Designing a minibinder against an NTF2 family protein

Our target is a nuclear transport factor 2 family protein from an Anaerolineales bacterium. The site spans helices, strands and loops, mixing aromatic and aliphatic side chains with polar ones.

Here is the target's sequence: MVRPARPVALMTTPSPLQAAAAFLEAFDNLDWEPFSRAIAPDATIFMPFANVIRRLDGHEQIAAVFQPFFAQVRQQRPGPPYLNLHPLDLTCQQSGHLALVTFHLDDGPIWCRRTLIFEQLQGQWLLIHLHASNMPTIPTPS

And here is our starting binder, 65 residues long: NKEKEEAKKQFNENFSSLSEEEKILFKKFLDKNLDKEKFKKMSKSEKVHSLLFYLIKFAFLFRVV

Backbone model:
């Protein structure tokens, strides 16, 4: 039983949702090259942690935060999988060459809210902005 | 060994940097994410590296600030 060769699905231009999924997969697997390649050179990021209160501007500042994280996690366990993230309600709102991609992460005591903005540049969707925030799960009334 | 002691030191430093509220949230995060049966079977070195993994993941992705 031989599966047919992969169809030529790659003949179609990737959607911004597909680009977001590939970006998140690269992050989940701590795969630096595809992760960094998906980020526009002048991209900006708001991180959700207290010791990085300012916006990260551009590849150098983003790498200074993300590369040590990738290395630290890889030191603690083999993978993949590494982070095992499960985006919920992944949604895309596209306007021309801009796409707004939003989703949640649910980790019991913590709800995560993520906003990704992609811009299509020369046929490629690149991340130009990421905003992350978290909040504790609201207790259920007794 | 030296690798285990370094991971333990890193864990203590990162954990102590959390506020008391954040420590409570991290413990709840561990309760959900740590496979207790697998953890019980780990060596002492493996246990320390596992706890440090979850602390690093929590600190990067799930802090409430």

The binder meets the target through its second and fourth helices and a short tail. Every structure and outcome we discuss is computed, not measured. Each trial mutates the best design so far, which we call the template. Mutated residues always belong to the binder, and the partners they touch to the target.

Trial 1. We begin with R63L, in the tail, where the backbone of Arg63 hydrogen-bonds to the target's Asn134. This mutation is predicted to strongly disfavor binding, so we keep the starting design. Yet leucine retains the hydrogen bond and adds contact with Phe49. The contacts don't explain the loss.

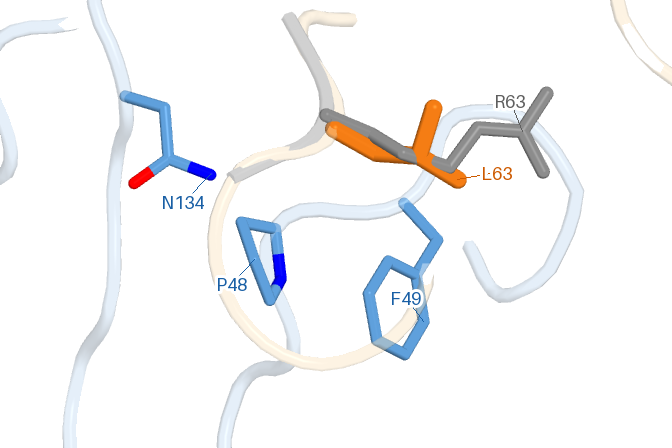
R63L beside the target's Pro48, Phe49 and Asn134, with the old side chain gray, the new one orange and target residues blue. Here and below, any dashes link polar atoms that lie close in one sampled model; the description keeps to bonds found in a majority of the models.

Trial 2. Next is F62A, in helix 4, where Phe62 lies against the target's Leu105, Asp107, Ile110 and Cys112. Versus the template, this variant is probably the weaker binder, and we set it aside. Alanine no longer reaches Leu105 or Cys112, and the binder's Asn33 loses its hydrogen bond to Asp107. In this setting, a few new contacts elsewhere apparently fail to make up for the missing ring.

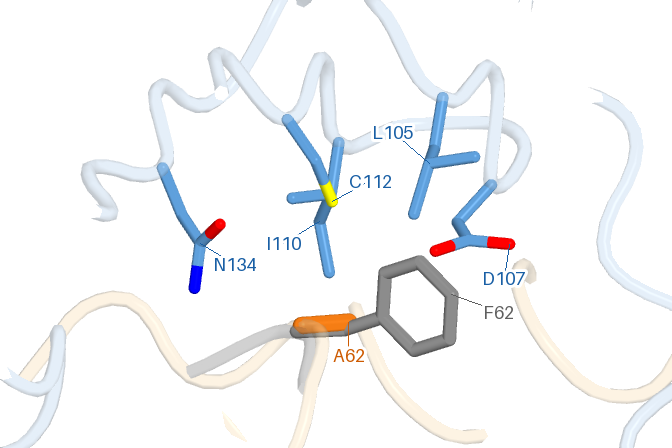
F62A with the target's Leu105, Asp107, Ile110, Cys112 and Asn134.

Trial 3. Now E21F, in helix 2, where Glu21 has no lasting contact with the target. The mutation likely makes a tighter binder, and it becomes our template. Phenylalanine meets the target's Pro136, Ile138, Pro139, Thr140 and Pro141, and the binder's Leu25 and Lys28 gain contacts along that same loop. Aromatic rings pack well against prolines, so this largely nonpolar stretch plausibly suits phenylalanine better than a charged glutamate.

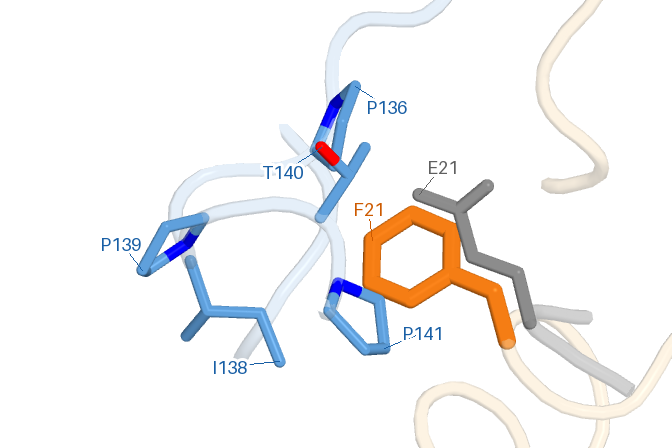
E21F with the target's Pro136 and Ile138 through Pro141.

Trial 4. Consider L25I+F29Y+F60A+F62I. Leu25 touches the target's Pro109, Pro136 and Ile138; Phe29 touches Asp107 and Ile110; and Phe62 covers the Leu105 patch. Phe60 sits among Phe27, Met47, Phe49, Val65, Phe66 and Phe69. The variant is predicted to be far less able to bind, and we drop it. It cannot be placed reliably on the target. Emptying the hydrophobic pocket around Phe60 is a plausible cause, but four changes share the blame.

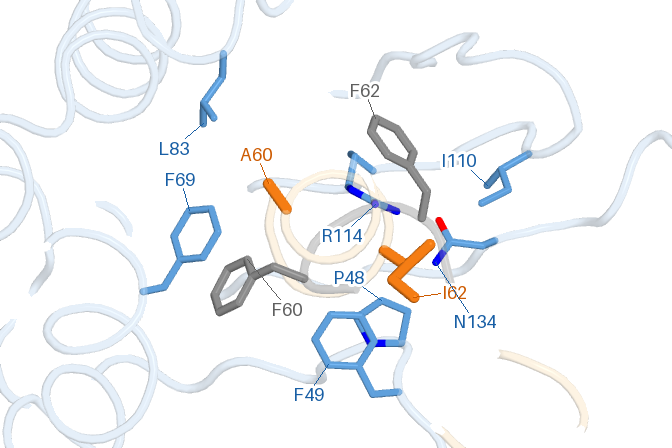
F60A+F62I with target residues including Phe49, Phe69, Ile110 and Asn134.

Trial 5. Take K4E+N14K+L52T+F53Y. Lys4 and Asn14, in helix 1, make no consistent contact. In helix 4, Leu52 touches the target's Gln76, and Phe53 touches Val73, Gln76, Arg77 and Tyr82. The combination is predicted to favor binding, and all four mutations enter the template. Glu4 stays clear, Lys14 grazes Gln72, and Thr52 still meets Gln76. Tyr53 keeps most of the ring's packing and adds hydrogen bonds to Arg77 and the Tyr82 backbone. Those bonds are an appealing explanation, though no mutation is isolated here.

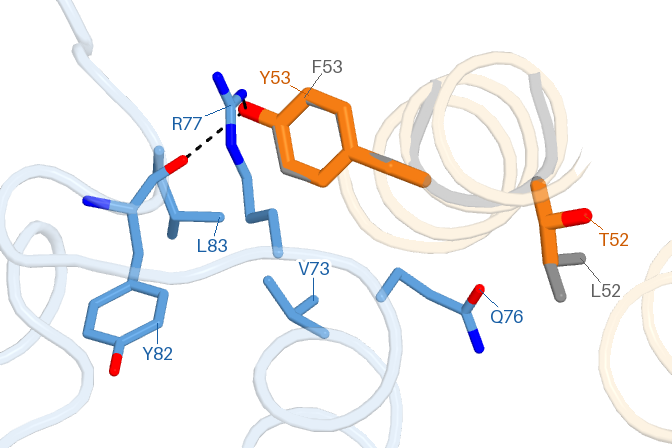
F53Y+L52T with the target's Val73, Gln76, Arg77, Tyr82 and Leu83.

Trial 6. We turn to K32N+N33Y+F58E+F60M. Lys32 forms a salt bridge and a hydrogen bond with the target's Asp106, and Asn33 hydrogen-bonds to Asp107. Phe58 rests on Ile110, and Phe60 occupies the pocket. This is probably a much weaker binder, so the template stands. No dependable binding pose emerges. The combination removes polar partners for two aspartates, brings another acid near them and takes away the pocket's ring, any of which could hurt.

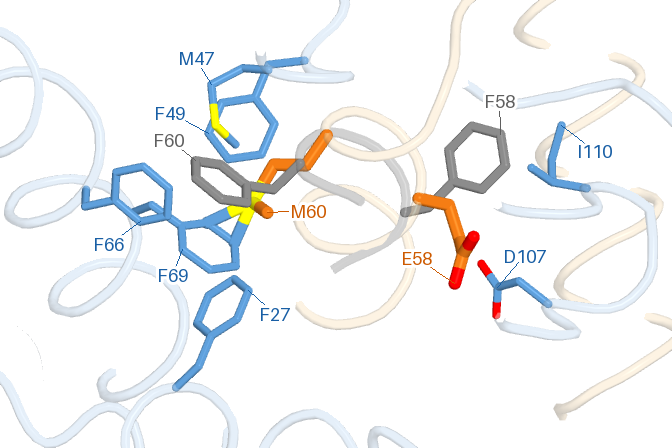
F60M+F58E with target residues including Phe27, Phe66, Asp107 and Ile110.

Trial 7. Here we have Y53V alone. Tyr53 lies against the target's Val73, Gln76 and Arg77, hydrogen-bonding to Arg77 and the Tyr82 backbone. The mutation likely makes a far looser binder, and tyrosine stays. Valine still touches Gln76 and Arg77, but loses Val73 and both hydrogen bonds, while neighboring contacts shift. It seems too short for this position, although we cannot separate losing the ring from losing the hydroxyl.

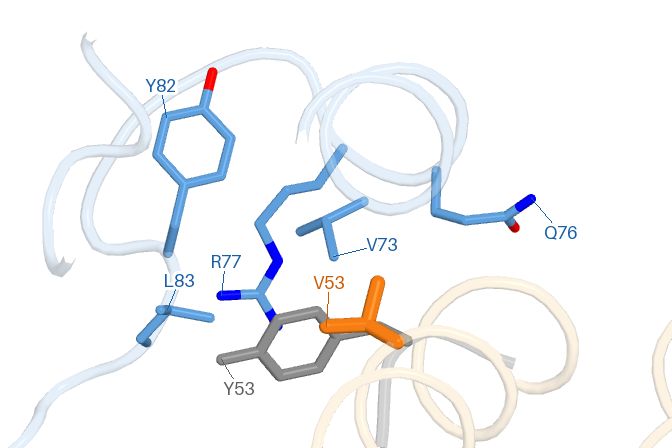
Y53V with the target's Val73, Gln76, Arg77, Tyr82 and Leu83.

Trial 8. We revisit R63L on the current template, where Arg63 touches the target's Phe49 as well as bonding to Asn134. The variant is predicted to be about as able to bind, and we retain arginine. Leucine gives up Phe49 but keeps the backbone hydrogen bond, which needs no particular side chain. Compared with trial 1, the effect appears to depend on the surrounding design, for reasons the contacts don't reveal.

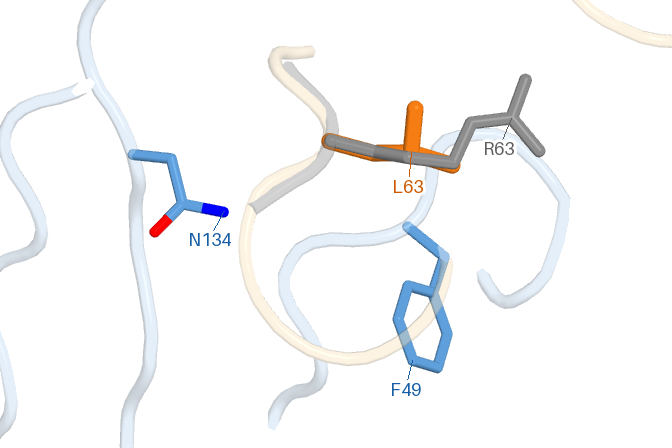
R63L with the target's Phe49 and Asn134.

Trial 9. Next comes K32E+Y53F+I56V+R63K. Lys32 pairs with the target's Asp106, Tyr53 bonds to Arg77 and Tyr82, and Arg63 meets Phe49 and Asn134. Ile56, in helix 4, touches Phe69, Gln72 and Gln76. These mutations are predicted to strongly disfavor binding, and none is kept. Glu32 touches only Gly108, Phe53 packs without hydrogen bonds, Val56 loses Gln76, and Lys63 loses Phe49. Charge reversal beside two aspartates is a likely contributor, though these look like conservative swaps otherwise, their small losses may add up too.

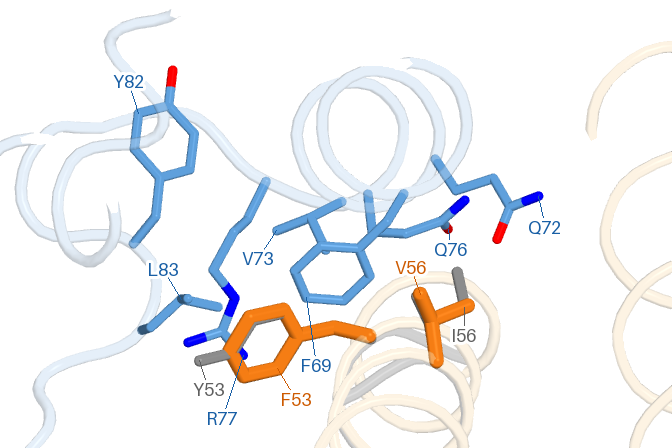
Y53F+I56V with target residues including Phe69, Gln72, Gln76, Arg77 and Tyr82.

Trial 10. Now F29E+I56Q+F60Y+F62Y. Phe29 and Phe62 both meet the target's Asp107 and Ile110, while Ile56 and Phe60 share Phe69. Versus the template, this is probably a far weaker binder, and we discard it. The prediction finds no convincing way to dock it. All four changes add polar groups to packed positions, and burying such groups without partners is generally costly.

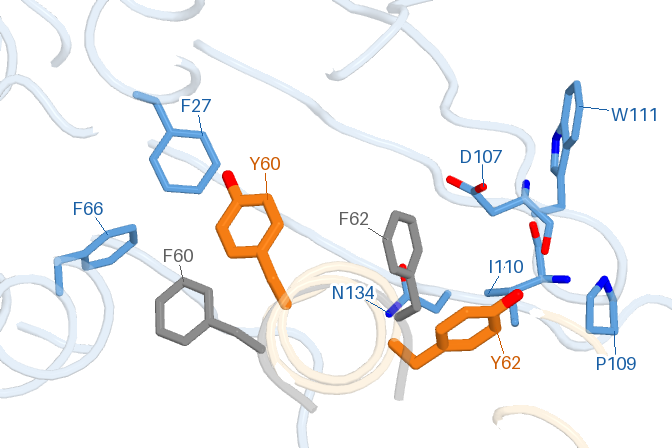
F60Y+F62Y, laid onto the earlier design's pose, with target residues including Phe27, Phe66, Asp107 and Ile110.

Trial 11. Consider F21Y+Y53A+I56E+F60Y. Phe21 covers the target's proline-rich loop, Tyr53 bonds to Arg77, Ile56 leans on Phe69, and Phe60 fills the pocket. The combination likely makes a much looser binder, leaving the template unchanged. Its position on the target is uncertain. Shortening residue 53 could be enough, judging by trial 7, and a charge beside Phe69 or a hydroxyl in the pocket may add to the cost.

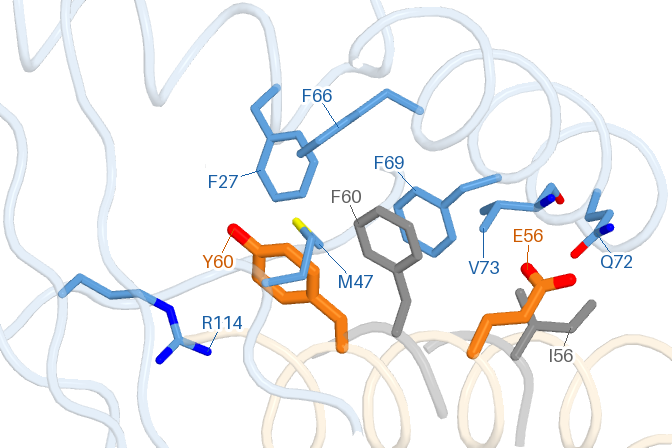
F60Y+I56E, laid onto the earlier design's pose, with target residues including Phe27, Met47, Phe66 and Phe69.

Trial 12. Take F21I+F29Y+K32Y+R63L. Phe21 spans five residues of the target's proline-rich loop, Phe29 meets Asp107 and Ile110, Lys32 pairs with Asp106, and Arg63 touches Phe49 and Asn134. The variant is predicted to be less able to bind, so we pass over it. Ile21 reaches only Thr140, and the binder's Leu25 trades its three partners for Thr140. Tyr29 preserves its contacts, Tyr32 exchanges Asp106 for Pro109, and Leu63 keeps just the backbone bond. Reduced loop coverage and the missing salt bridge are the likeliest costs.

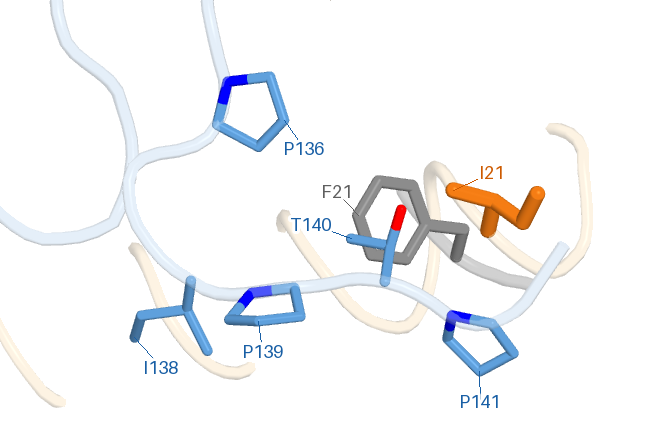
F21I with the target's Pro136 and Ile138 through Pro141.

Trial 13. We try K28M, in helix 2, where Lys28 rests against the target's Pro109 and Ile138. The mutation is predicted to have a roughly neutral influence on binding, and lysine remains. Methionine keeps both contacts. This suggests that lysine contributes through its hydrocarbon stem rather than its charge.

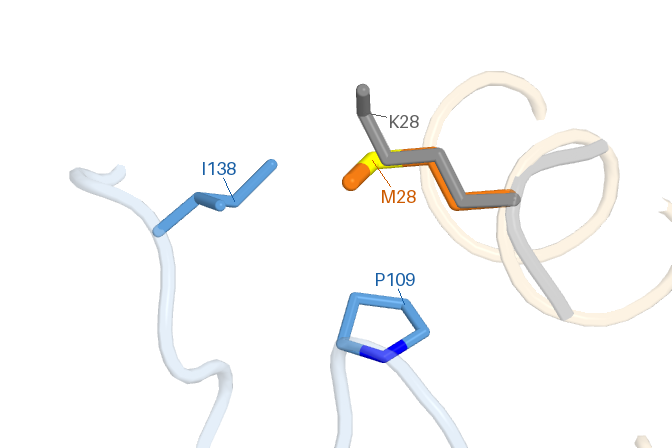
K28M with the target's Pro109 and Ile138.

Trial 14. Next is Q10M+S16A+E22Q+F62A. Gln10, in helix 1, brushes the target's Gln72, Gln75 and Gln76; Ser16 and Glu22 have no regular partners; and Phe62 covers the Leu105 patch. This is probably about as good a binder as the template, which we keep. Met10 settles against Gln72, while Ala16 and Gln22 stay clear. Ala62 and the binder's Asn33 lose the same contacts as in trial 2, but the binder's Val64 now reaches Ile110. The new packing may compensate, or this template may depend less on Phe62.

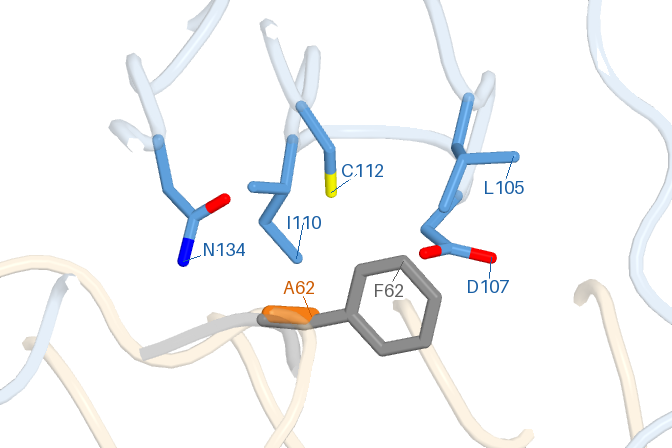
F62A with the target's Leu105, Asp107, Ile110, Cys112 and Asn134.

Trial 15. Now F29L+I56R+F58W+F62L. Phe29, Phe58 and Phe62 all converge on the target's Ile110, and Ile56 touches Phe69, Gln72 and Gln76. These mutations likely make a far looser binder, and we leave them behind. No trustworthy pose appears, even with Phe60 intact. Reshaping three neighbors of Ile110 together, or placing a long charged side chain beside Phe69, might be responsible.

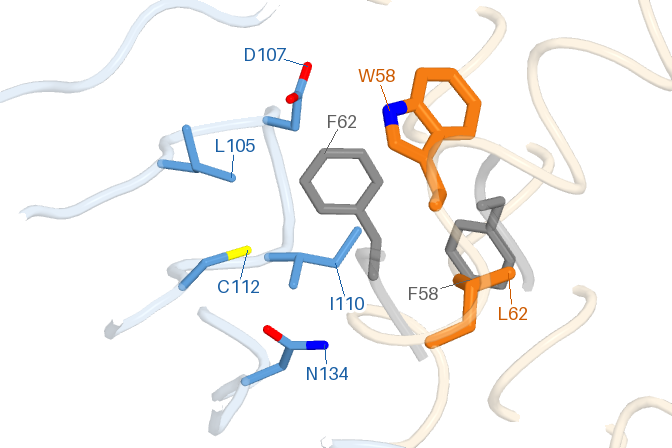
F62L+F58W, laid onto the earlier design's pose, with the target's Leu105, Asp107, Ile110, Cys112 and Asn134.

Trial 16. Here is A59I, in helix 4, where Ala59 only skims the target's Phe49. The variant is predicted to be about equally able to bind, and alanine stays. Isoleucine finds no stable partner, though the binder's His49 gains some packing against Gln76. The added bulk presumably points away from the target.

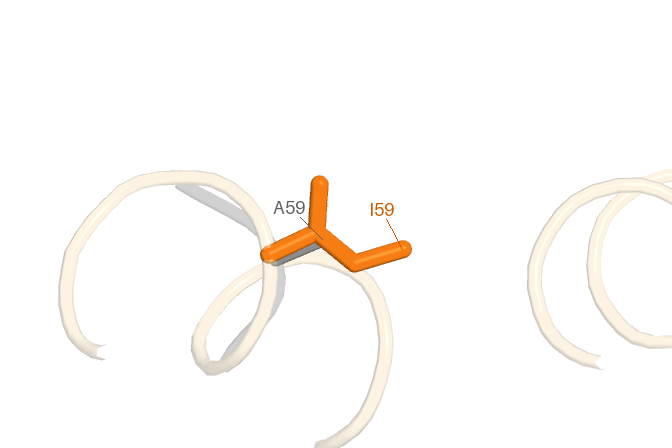
A59I, with no target residue close enough to be drawn.

Trial 17. Consider Q10M+A59I+F62V+R63L. Gln10 and Ala59 lightly touch the target, Phe62 covers the Leu105 patch, and Arg63 meets Phe49 and Asn134. The combination is predicted to disfavor binding, and the template holds. Met10 meets Gln72, Ile59 skims Phe49, and Leu63 keeps only its backbone bond. Val62 gains a backbone bond to Asn134 but loses Leu105 and Cys112. Elsewhere, the binder's Phe21 and Leu25 lose Pro136, and its Asn33 loses the bond to Asp107. Since each position has tolerated a change on this template, the losses may be cumulative.

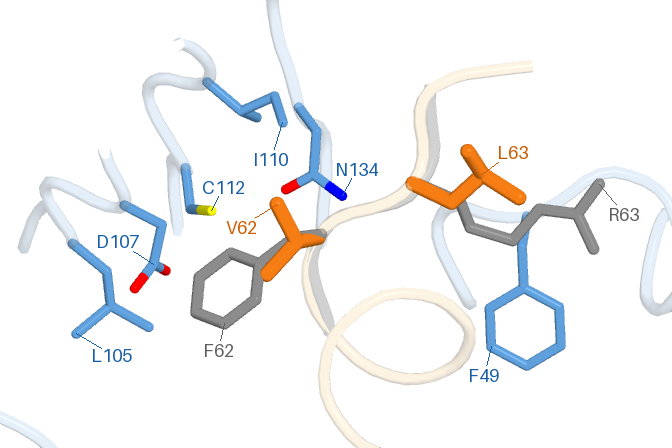
F62V+R63L with the target's Phe49, Leu105, Asp107, Ile110, Cys112 and Asn134.

Our best design is therefore the template from trial 5, carrying K4E+N14K+E21F+L52T+F53Y. It is predicted to bind better than the starting design, with a confidently modelled interface.

Its sequence is: NKEEEEAKKQFNEKFSSLSEFEKILFKKFLDKNLDKEKFKKMSKSEKVHSLTYYLIKFAFLFRVV

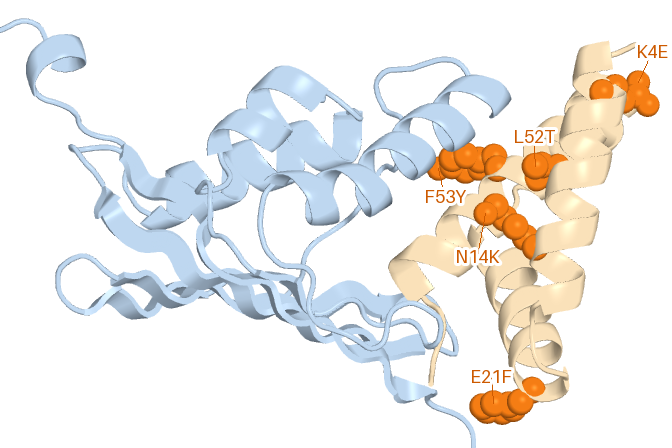
The whole final complex, with the target pale blue, the binder pale orange and side chains that differ from the start as orange spheres.

So what does this target want? The predictions favor an aromatic ring at binder position 21, against the target's proline-rich loop, with Leu25 and a long side chain at 28 alongside. They favor tyrosine at 53, where it can both pack and hydrogen-bond. They also support keeping Lys32 and Asn33 opposite the target's Asp106 and Asp107.

The binder's Phe60 and Ile56 carry the hydrophobic contact around the target's Phe69, while the binder's Phe29, Phe58 and Phe62 surround its Ile110. Phenylalanine is the safer choice at 62, although alanine is tolerated in one combination. Every variant altering 29, 32, 33, 56, 58 or 60 fares worse in the predictions, but these positions only change in groups, so their individual importance is inferred. The binder's Lys57, Leu61 and Arg63 supply hydrogen bonds involving backbone atoms, with arginine the safer choice at 63.

The predictions argue against shrinking 53, and more tentatively against shrinking 21 or 60, placing acids near the target's aspartates, or putting polar groups into the hydrophobic contacts. Extra bulk at 59 brings no predicted gain.